Designing a minibinder against a Sphingomonadales addiction module antidote protein

The surface our binder covers is a patchwork of helices and loops, with hydrophobic side chains in the middle and charged ones around them. It belongs to an addiction module antidote protein from Sphingomonadales, and our sequence may be just one domain of it.

Here is the target: MPAQTHSAGAPGVPPGRFAETVRAMARPQDIRALSLIGLHTVMAMRLCALFERAARDPVPDLAQRYRSVEAAVGVHDLVRTIVTTWPEAFMVNRPCCLVMSPDEATLAELVRSTCLGDRARFDATIAGFVRSDRHDRLFDATVRAVALLQACPA

And here is the starting binder, 63 residues in three helices: SLEDIPEYFSRMGSDDVFDKVEEFLDNYPSDDDPEEYEALRRALARVVLRVEWRDRHGERFRR

The predicted pose of the binder on its target:
């Protein structure tokens, strides 16, 4: 019997469709496999969480990393938009962690679909998870952040 | 509503959530709207993973 952590039934029964869906999403996702844009965005969530806990402004640090104040402001705006559109607290891993949380993996897919210009895939990634009347706001912030990151020197 | 279902399950403990969601989906009328069923199944898989992940001491981000 493969992976008992998500097995749905009695021993000897093949995993059901839901168990297969969970297993596929649970695969460890390494941040080093991300595009540069995806990596910057996931790391922004992690860094902003740290700066918030320290009661410090993350934008100057982001601006140094991107070598662009405009990109830092745009990415920070995306972070704030995620905080207000996500149904619960966004779960981040520590900055040094090579494995992504489920929320970080979702964000990475949103960024990837945005880079591909695939709005339908963007919506499908978060359908039923982020309320549908929030999708436009989240998409617009993601598009803006990606565009600014693509234009910056880093 | 459909968007309330993931929130309901997100409040469960990690011991129960997988089995309860699987039972719910097994009884969901998927033939009426297959696209709706697929979206719900994916959303609930995400919920299960988030609930199970909460037991780890990962960083949280909420304002």
């Amino acid at each position: 019997m493969p992976a008992q952590t998500h097995s749905a039934g009695a021993p000897g029964v093949p995993p059901g469709r839901f168990a297969e869906t969970v297993r596929a999403m649970a695969r460890p996702q390494d941040i080093r496999a991300l595009s540069l844009i995806g990596l910057h965005t996931v790391m922004a969530m992690r860094l902003c969480a740290l700066f918030e806990r320290a009661a410090r402004d993350p934008v100057p640090d982001l601006a140094q990393r991107y070598r662009s104040v405009e990109a830092a402001v745009g990415v920070h705006d995306l972070v704030r938009t995620i905080v207000t559109t996500w149904p619960e607290a966004f779960m981040v891993n520590r900055p040094c962690c090579l494995v992504m949380s489920p929320d970080e993996a979702t964000l990475a897919e949103l960024v990837r679909s945005t880079c591909l210009g695939d709005r339908a895939r963007f919506d499908a990634t978060i359908a039923g998870f982020v309320r549908s009347d929030r999708h436009d706001r989240l998409f617009d912030a993601t598009v803006r952040a990606v565009a600014l990151l693509q234009a910056c020197p880093a | 509503s459909l968007e309330d279902i993931p929130e309901y399950f997100s409040r469960m403990g990690s011991d129960d959530v997988f089995d309860k969601v699987e039972e719910f989906l097994d009884n969901y009328p998927s033939d009426d709207d297959p696209e709706e069923y697929e979206a719900l199944r994916r959303a609930l898989a995400r919920v299960v993973l988030r609930v199970e992940w909460r037991d780890r001491h990962g960083e949280r981000f909420r304002r």

The binder's third helix runs from the target's R17 and F18, past M25 and F129, to the loop residues around M91. Its second helix also leans on target F18, while its first sits beside target R131.

All structures and binding changes here come from computer prediction, not measurement. Each mutant is built on the current lead, the best design so far, and its changes are carried forward only if it does better.

1. The binder bearing E3D and W53F is predicted to engage the target about as tightly as the starting design does. In the first helix, the shorter aspartate still touches target R131 but gives up the salt bridge to it and the hydrogen bonds to S132. In the third, phenylalanine covers the same target residues as tryptophan: M91, N93, S101 and P102. The smaller ring seems sufficient, but we keep the starting design.

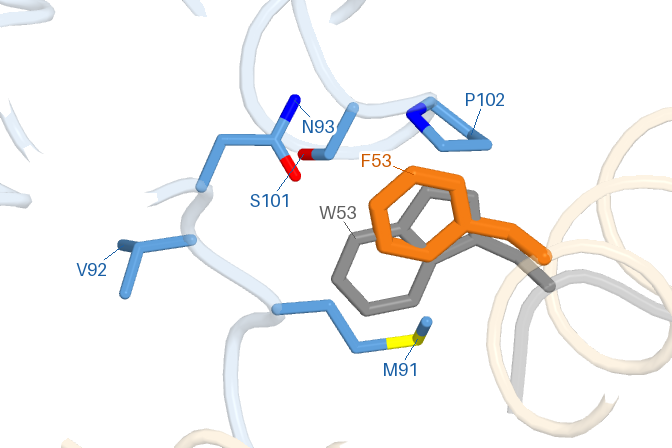
W53F beside target M91, N93, S101 and P102, with the old side chain in gray, the new one in orange and target residues in blue. Each close-up shows one of several predicted models, with close polar atoms joined by dashes; the discussion ignores those that don't recur across predictions.

2. If we introduce R42E, what we expect to see is looser binding. This third-helix position still packs against target M25, and the glutamate even finds a salt bridge with target R121. Meanwhile binder D4 loses its bridge to target R131. That exchange does not clearly explain the drop, but notice that a new ion pair guarantees nothing.

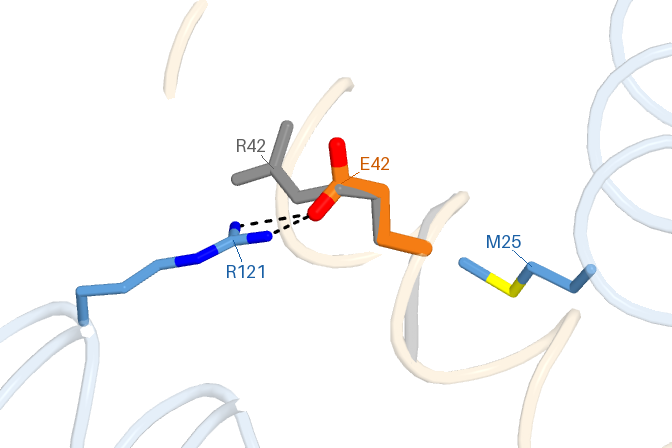
R42E with target M25 and R121, the old binder laid onto the new pose.

3. The predicted consequence of D19N and A39D is preserved binding. Position 19, in the second helix, has no lasting target contact as either residue, and position 39, in the third, only grazes target A127. Both probably lie too far out for these charge changes to matter.

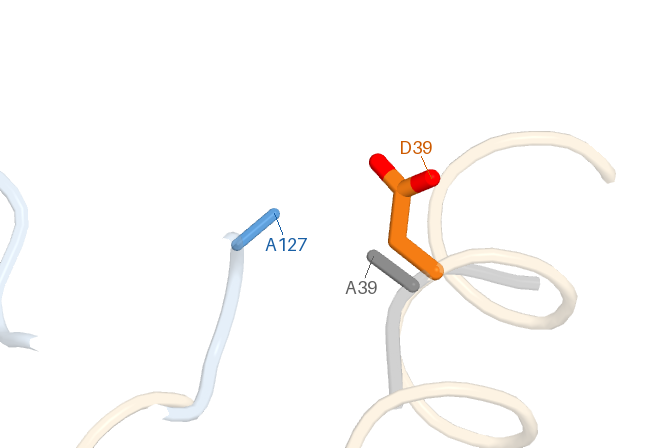
A39D beside target A127.

4. With S10D and R54A, the binder is predicted to engage the target less tightly than the current lead does. Binder S10, in the first helix, hydrogen-bonds to target E88; aspartate instead puts acid against acid, and binder R50 loses its salt bridge to that same glutamate. In the third helix, A54 packs on target M91, which the arginine only brushed. Repulsion is a plausible cause, though we cannot separate the changes.

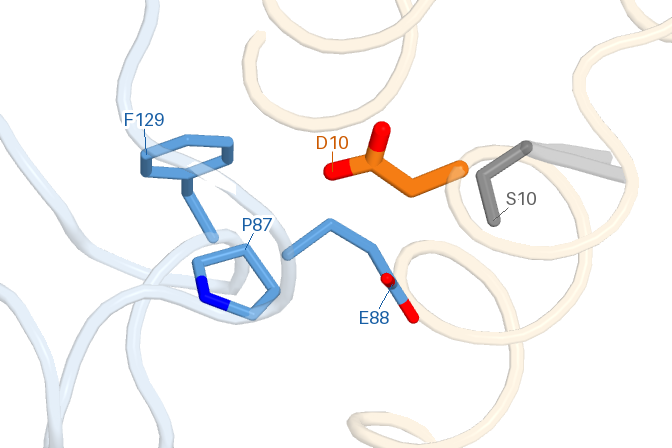
S10D with target P87, E88 and F129.

5. Introduce R41K and E59T, and the modelled binding holds steady. Binder R41, in the third helix, packs on target R17 despite their like charges and hydrogen-bonds to target T21. Lysine trades those contacts for packing on target F18, but leaves positive charge near R17, and binder E38 loses its salt bridge there. Near the binder's tail, threonine gives up only the glancing contacts of E59.

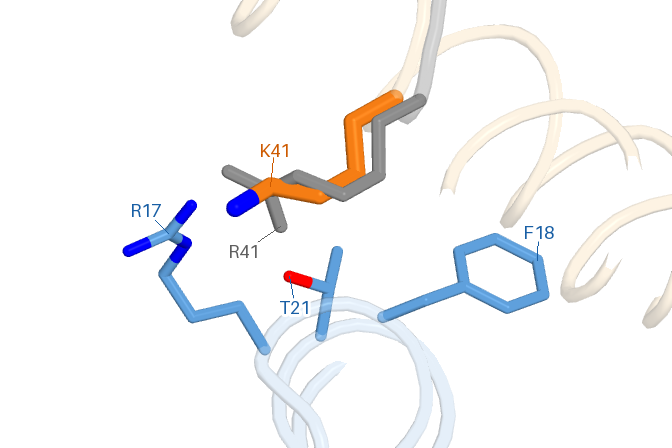
R41K among target R17, F18 and T21.

6. For R46L with W53F, the predicted consequence is strengthened binding. Binder R46, midway along the third helix, packs on target F129 and hydrogen-bonds to the backbone of T125. Leucine gives up that bond and nestles among target M25, P102 and F129, a setting that suits a hydrocarbon side chain. F53 keeps the tryptophan's partners and was part of a neutral pair earlier, so leucine is the likelier contributor. This mutant becomes the current lead.

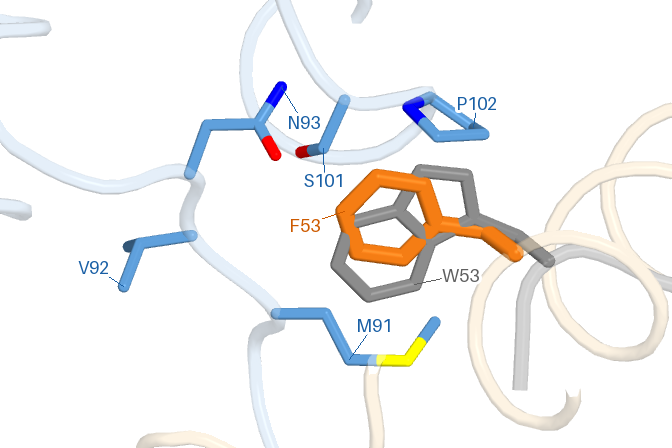
W53F against target M91, N93, S101 and P102.

7. The binder carrying E3D and R50Y is expected to engage the target far less tightly than the current lead does. Binder R50, in the third helix, forms a salt bridge with target D103, hydrogen-bonds to the backbone of A89 and packs on M91 and F129. Tyrosine merely rests against target E88 and M91. D3 loses the hydrogen bonds to target S132 and sits near the acidic D133. Since E3D appeared earlier without evident cost, suspicion falls mainly on losing the arginine.

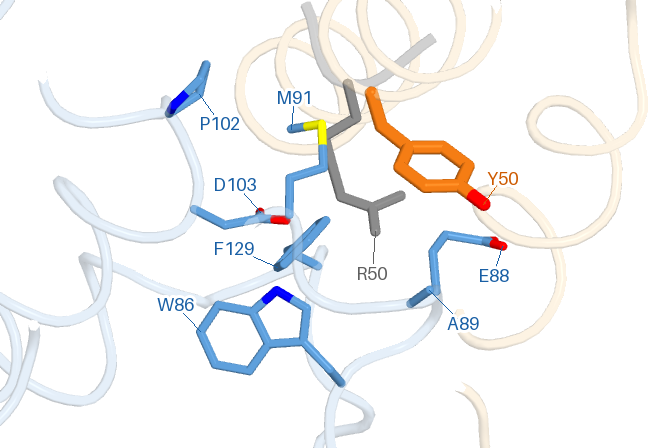
R50Y among target E88, A89, M91, D103 and F129.

8. If we introduce D31E and L46R, the predicted binding loosens. Position 31, in a binder loop, stays clear of the target. The restored arginine makes hydrogen bonds to target T106 and the T125 backbone, plus a salt bridge with E109, but loses leucine's packing on P102 and F129. This supports the idea that hydrophobic fit at 46 is worth more than those polar contacts.

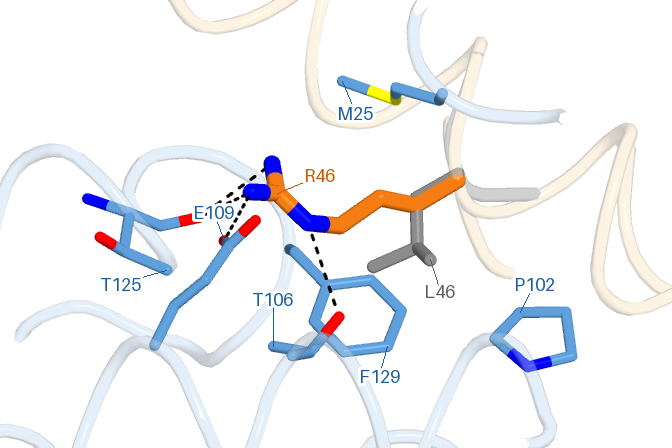
L46R with target M25, P102, T106, E109, T125 and F129.

9. The computed consequence of R42Q and L46M is greatly weakened binding. Glutamine packs on target M25, which R42 barely reaches in the current lead. Methionine keeps target P102 and F129 but lets go of M25. Leucine's branched shape may fit better, yet the other replacement of R42 also fared poorly, so either change could be responsible.

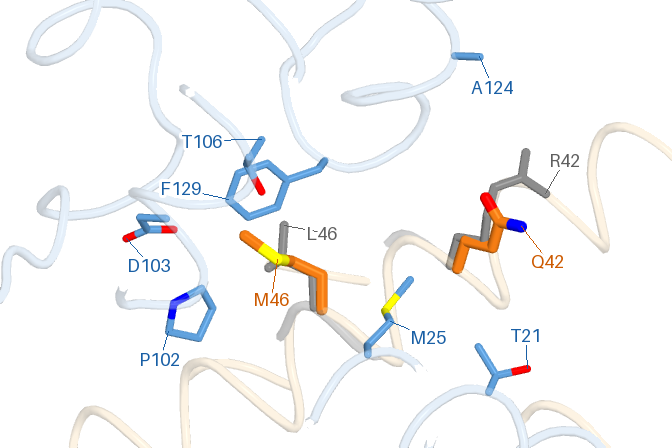
L46M and R42Q with target M25, P102, A124 and F129.

10. With L46I and R50M, the binder is predicted to hold the target far less tightly than the current lead does. Isoleucine, which branches closer to the backbone, keeps only target F129. Methionine at 50 just skims target M91, P102 and D103, and cannot supply arginine's salt bridge or hydrogen bond to the A89 backbone. Both positions lose contacts, so we cannot apportion the damage.

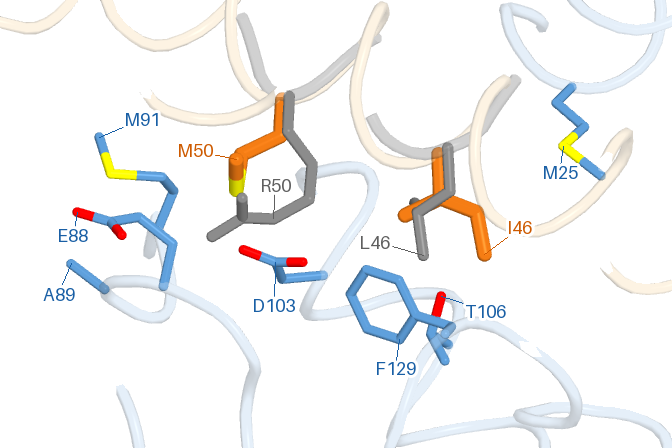
R50M and L46I with target M25, A89, M91, D103 and F129.

11. If we introduce E59R, what we expect to see is tighter binding. Neither residue makes a lasting target contact from this spot near the end of the third helix, so the contacts offer no explanation. An effect on overall charge or on the helix itself is conceivable. The current lead now includes R59.

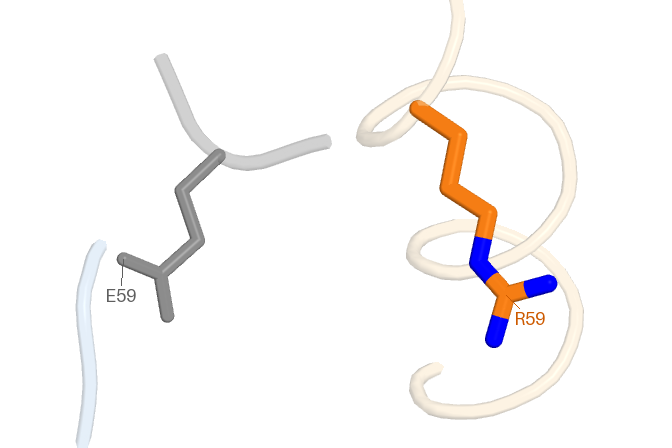
E59R, with the old binder laid onto the new pose and no target residue near enough to draw.

12. The predicted consequence of P6S and R41L is stronger binding. In the first helix, proline barely meets target G128, whereas serine hydrogen-bonds to its backbone. Leucine at 41 gives up the hydrogen bond to target T21, but packs on R17 and F18 without the like-charge pairing that both arginine and lysine bring. Binder D4 also regains its salt bridge with target R131, while E3 and S10 lose hydrogen bonds. Either change could be helping, and both enter the current lead.

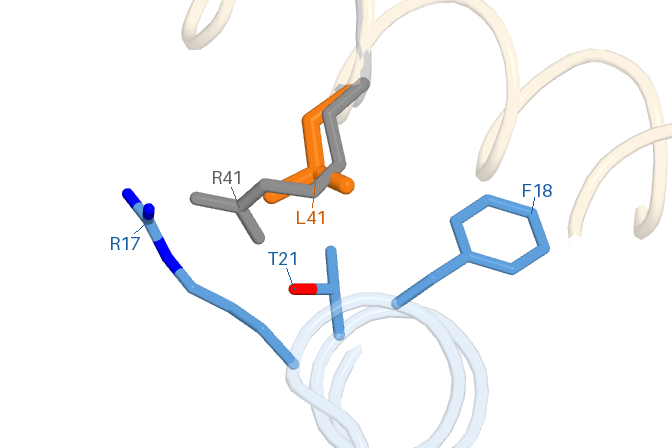
R41L beside target R17, F18 and T21.

13. The binder bearing A39F and F53N is predicted to engage the target much less tightly than the current lead does. Asparagine abandons the ring's contacts with target M91, N93, S101 and P102, while the bulky F39 packs on target R121 and A124. The whole pose shifts, and binder L2 and E3 leave target G128. Losing an aromatic anchor could do this, as could wedging in a new ring at 39.

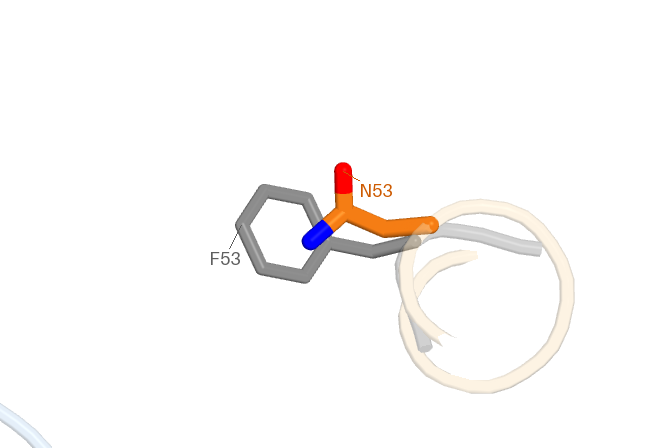
F53N, with the old binder laid onto the new pose and no target residue within drawing range.

14. Put in A39I and R62G, and we expect steady binding. Isoleucine turns a light touch on target A127 into real packing, and glycine in the tail makes only fleeting contact where arginine had no steady partner. Other contacts come and go, with no apparent net benefit, so the lead stays.

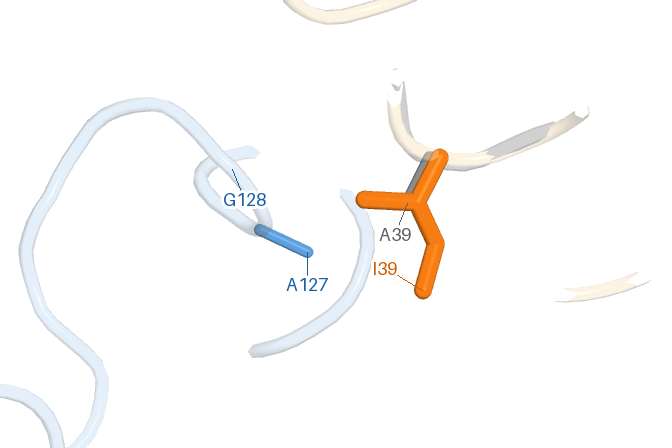
A39I next to target A127 and G128.

15. For E22Q, the computed consequence is preserved binding. In the second helix, glutamine packs on target F18, which glutamate only grazed, while binder L44 loses contact with that ring. The charge at this edge position appears dispensable.

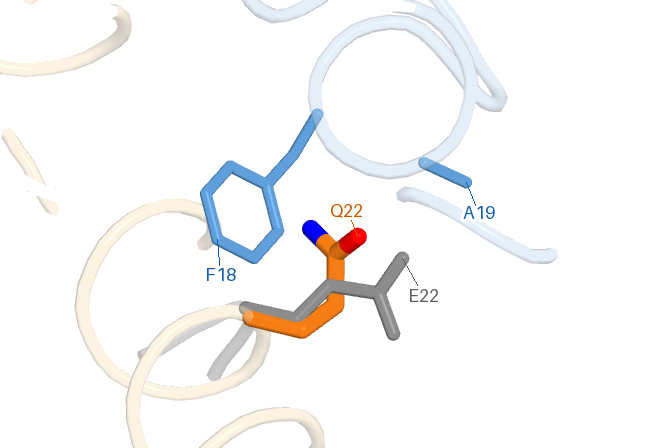
E22Q beside target F18 and A19.

16. The V21A mutant is predicted to engage the target about as tightly as the current lead does. Alanine still reaches target F18 from the second helix, and binder E22 now packs there too. With several binder side chains sharing this ring, trimming one seems affordable.

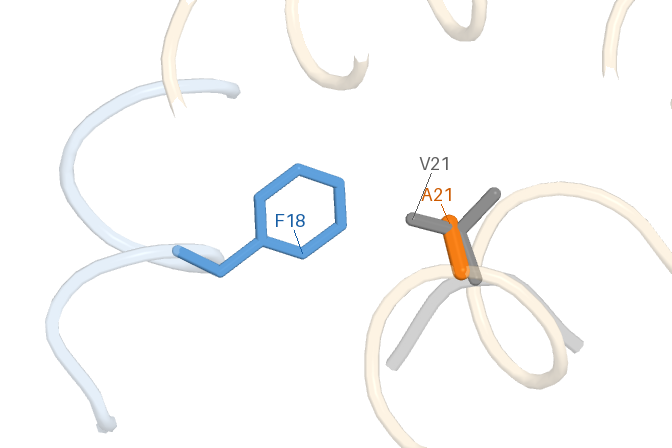
V21A against target F18.

17. If we introduce L44V and R50H, what we expect to see is far looser binding. In the current lead, binder L44 packs on target F18 from the third helix, and R50 bridges target E88 and D103. The mutant cannot be placed reliably, so we have no new contacts to read. Histidine is shorter and mostly uncharged, which fits the pattern of other R50 replacements, though valine may contribute.

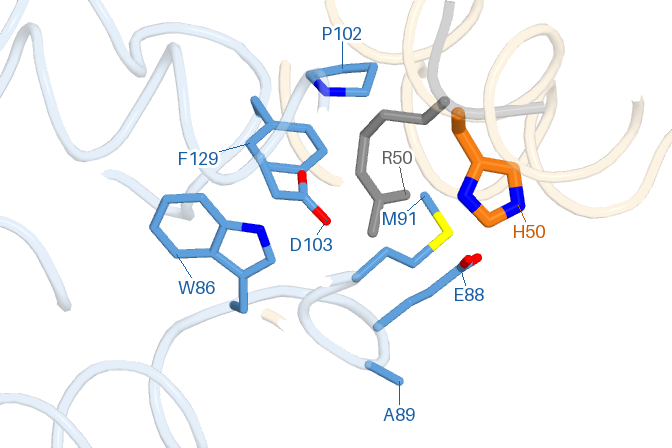
R50H, laid onto the earlier design's pose, with target E88, A89, M91, D103 and F129.

18. The predicted consequence of R60T is essentially unchanged binding. In the starting design, the backbone at this position hydrogen-bonds to target R53, but in the current lead the residue has no lasting partner. Threonine finds none either.

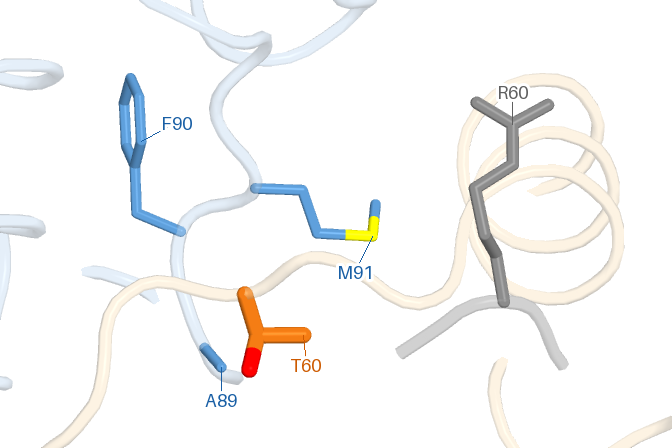
R60T near target A89, F90 and M91, the old binder laid onto the new pose.

19. The binder bearing F61D is expected to engage the target about as tightly as the current lead does. At the start, binder F61 lies against a hydrophobic patch including target M45, V79 and F90. In the current lead it has no steady contact, and neither does aspartate, which suggests that this end of the binder contributes little direct grip.

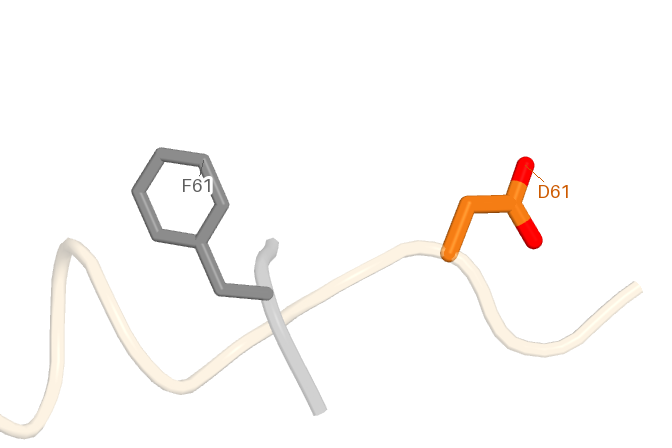
F61D, with the old binder laid onto the new pose and no target residue close enough to show.

The best design overall is therefore mutant 12, carrying P6S, R41L, R46L, W53F and E59R. Its predicted binding is far better than the starting design's, and its interface is modelled with confidence.

Here is its sequence: SLEDISEYFSRMGSDDVFDKVEEFLDNYPSDDDPEEYEALLRALALVVLRVEFRDRHGRRFRR

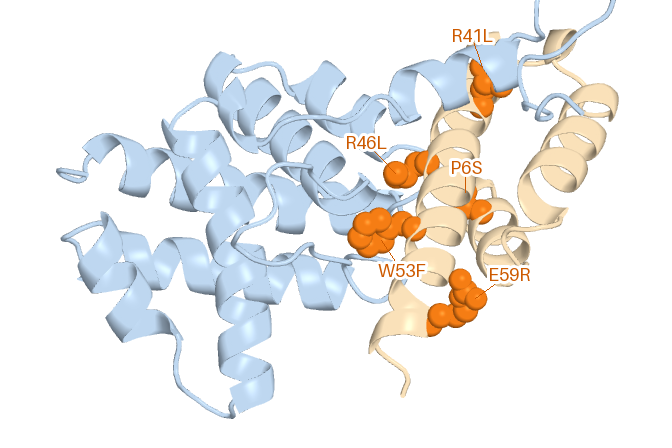
The final complex, with the target in pale blue, the binder in pale orange and the side chains that differ from the start as orange spheres.

So what does this target want? The predictions favor a third helix with leucine at 46 against target M25, P102 and F129, arginine at 50 reaching target E88, D103 and the A89 backbone, and an aromatic ring at 53 over target M91 and P102. Binder A45 and L49 fill out that face. Around target F18 they favor hydrophobic cover from binder F18, L25, L44 and V48, with leucine at 41 beside target R17. In the first helix, the best design offers serine at 6 to the target's G128 backbone, and acids at 4 and 7 to R131. Arginine at 59 is favored too, for reasons the contacts do not reveal.

The predictions argue against replacing binder R50, swapping L46 even for similar side chains, or making 42 acidic. More tentatively, they discourage an acid at 10 beside target E88, and a small polar residue at 53 combined with a bulky ring at 39. Most of these lessons come from paired changes, so individual credit remains an inference. Binder positions 21, 22, 60 and 61 each tolerate the change tried, and look like places with room to vary.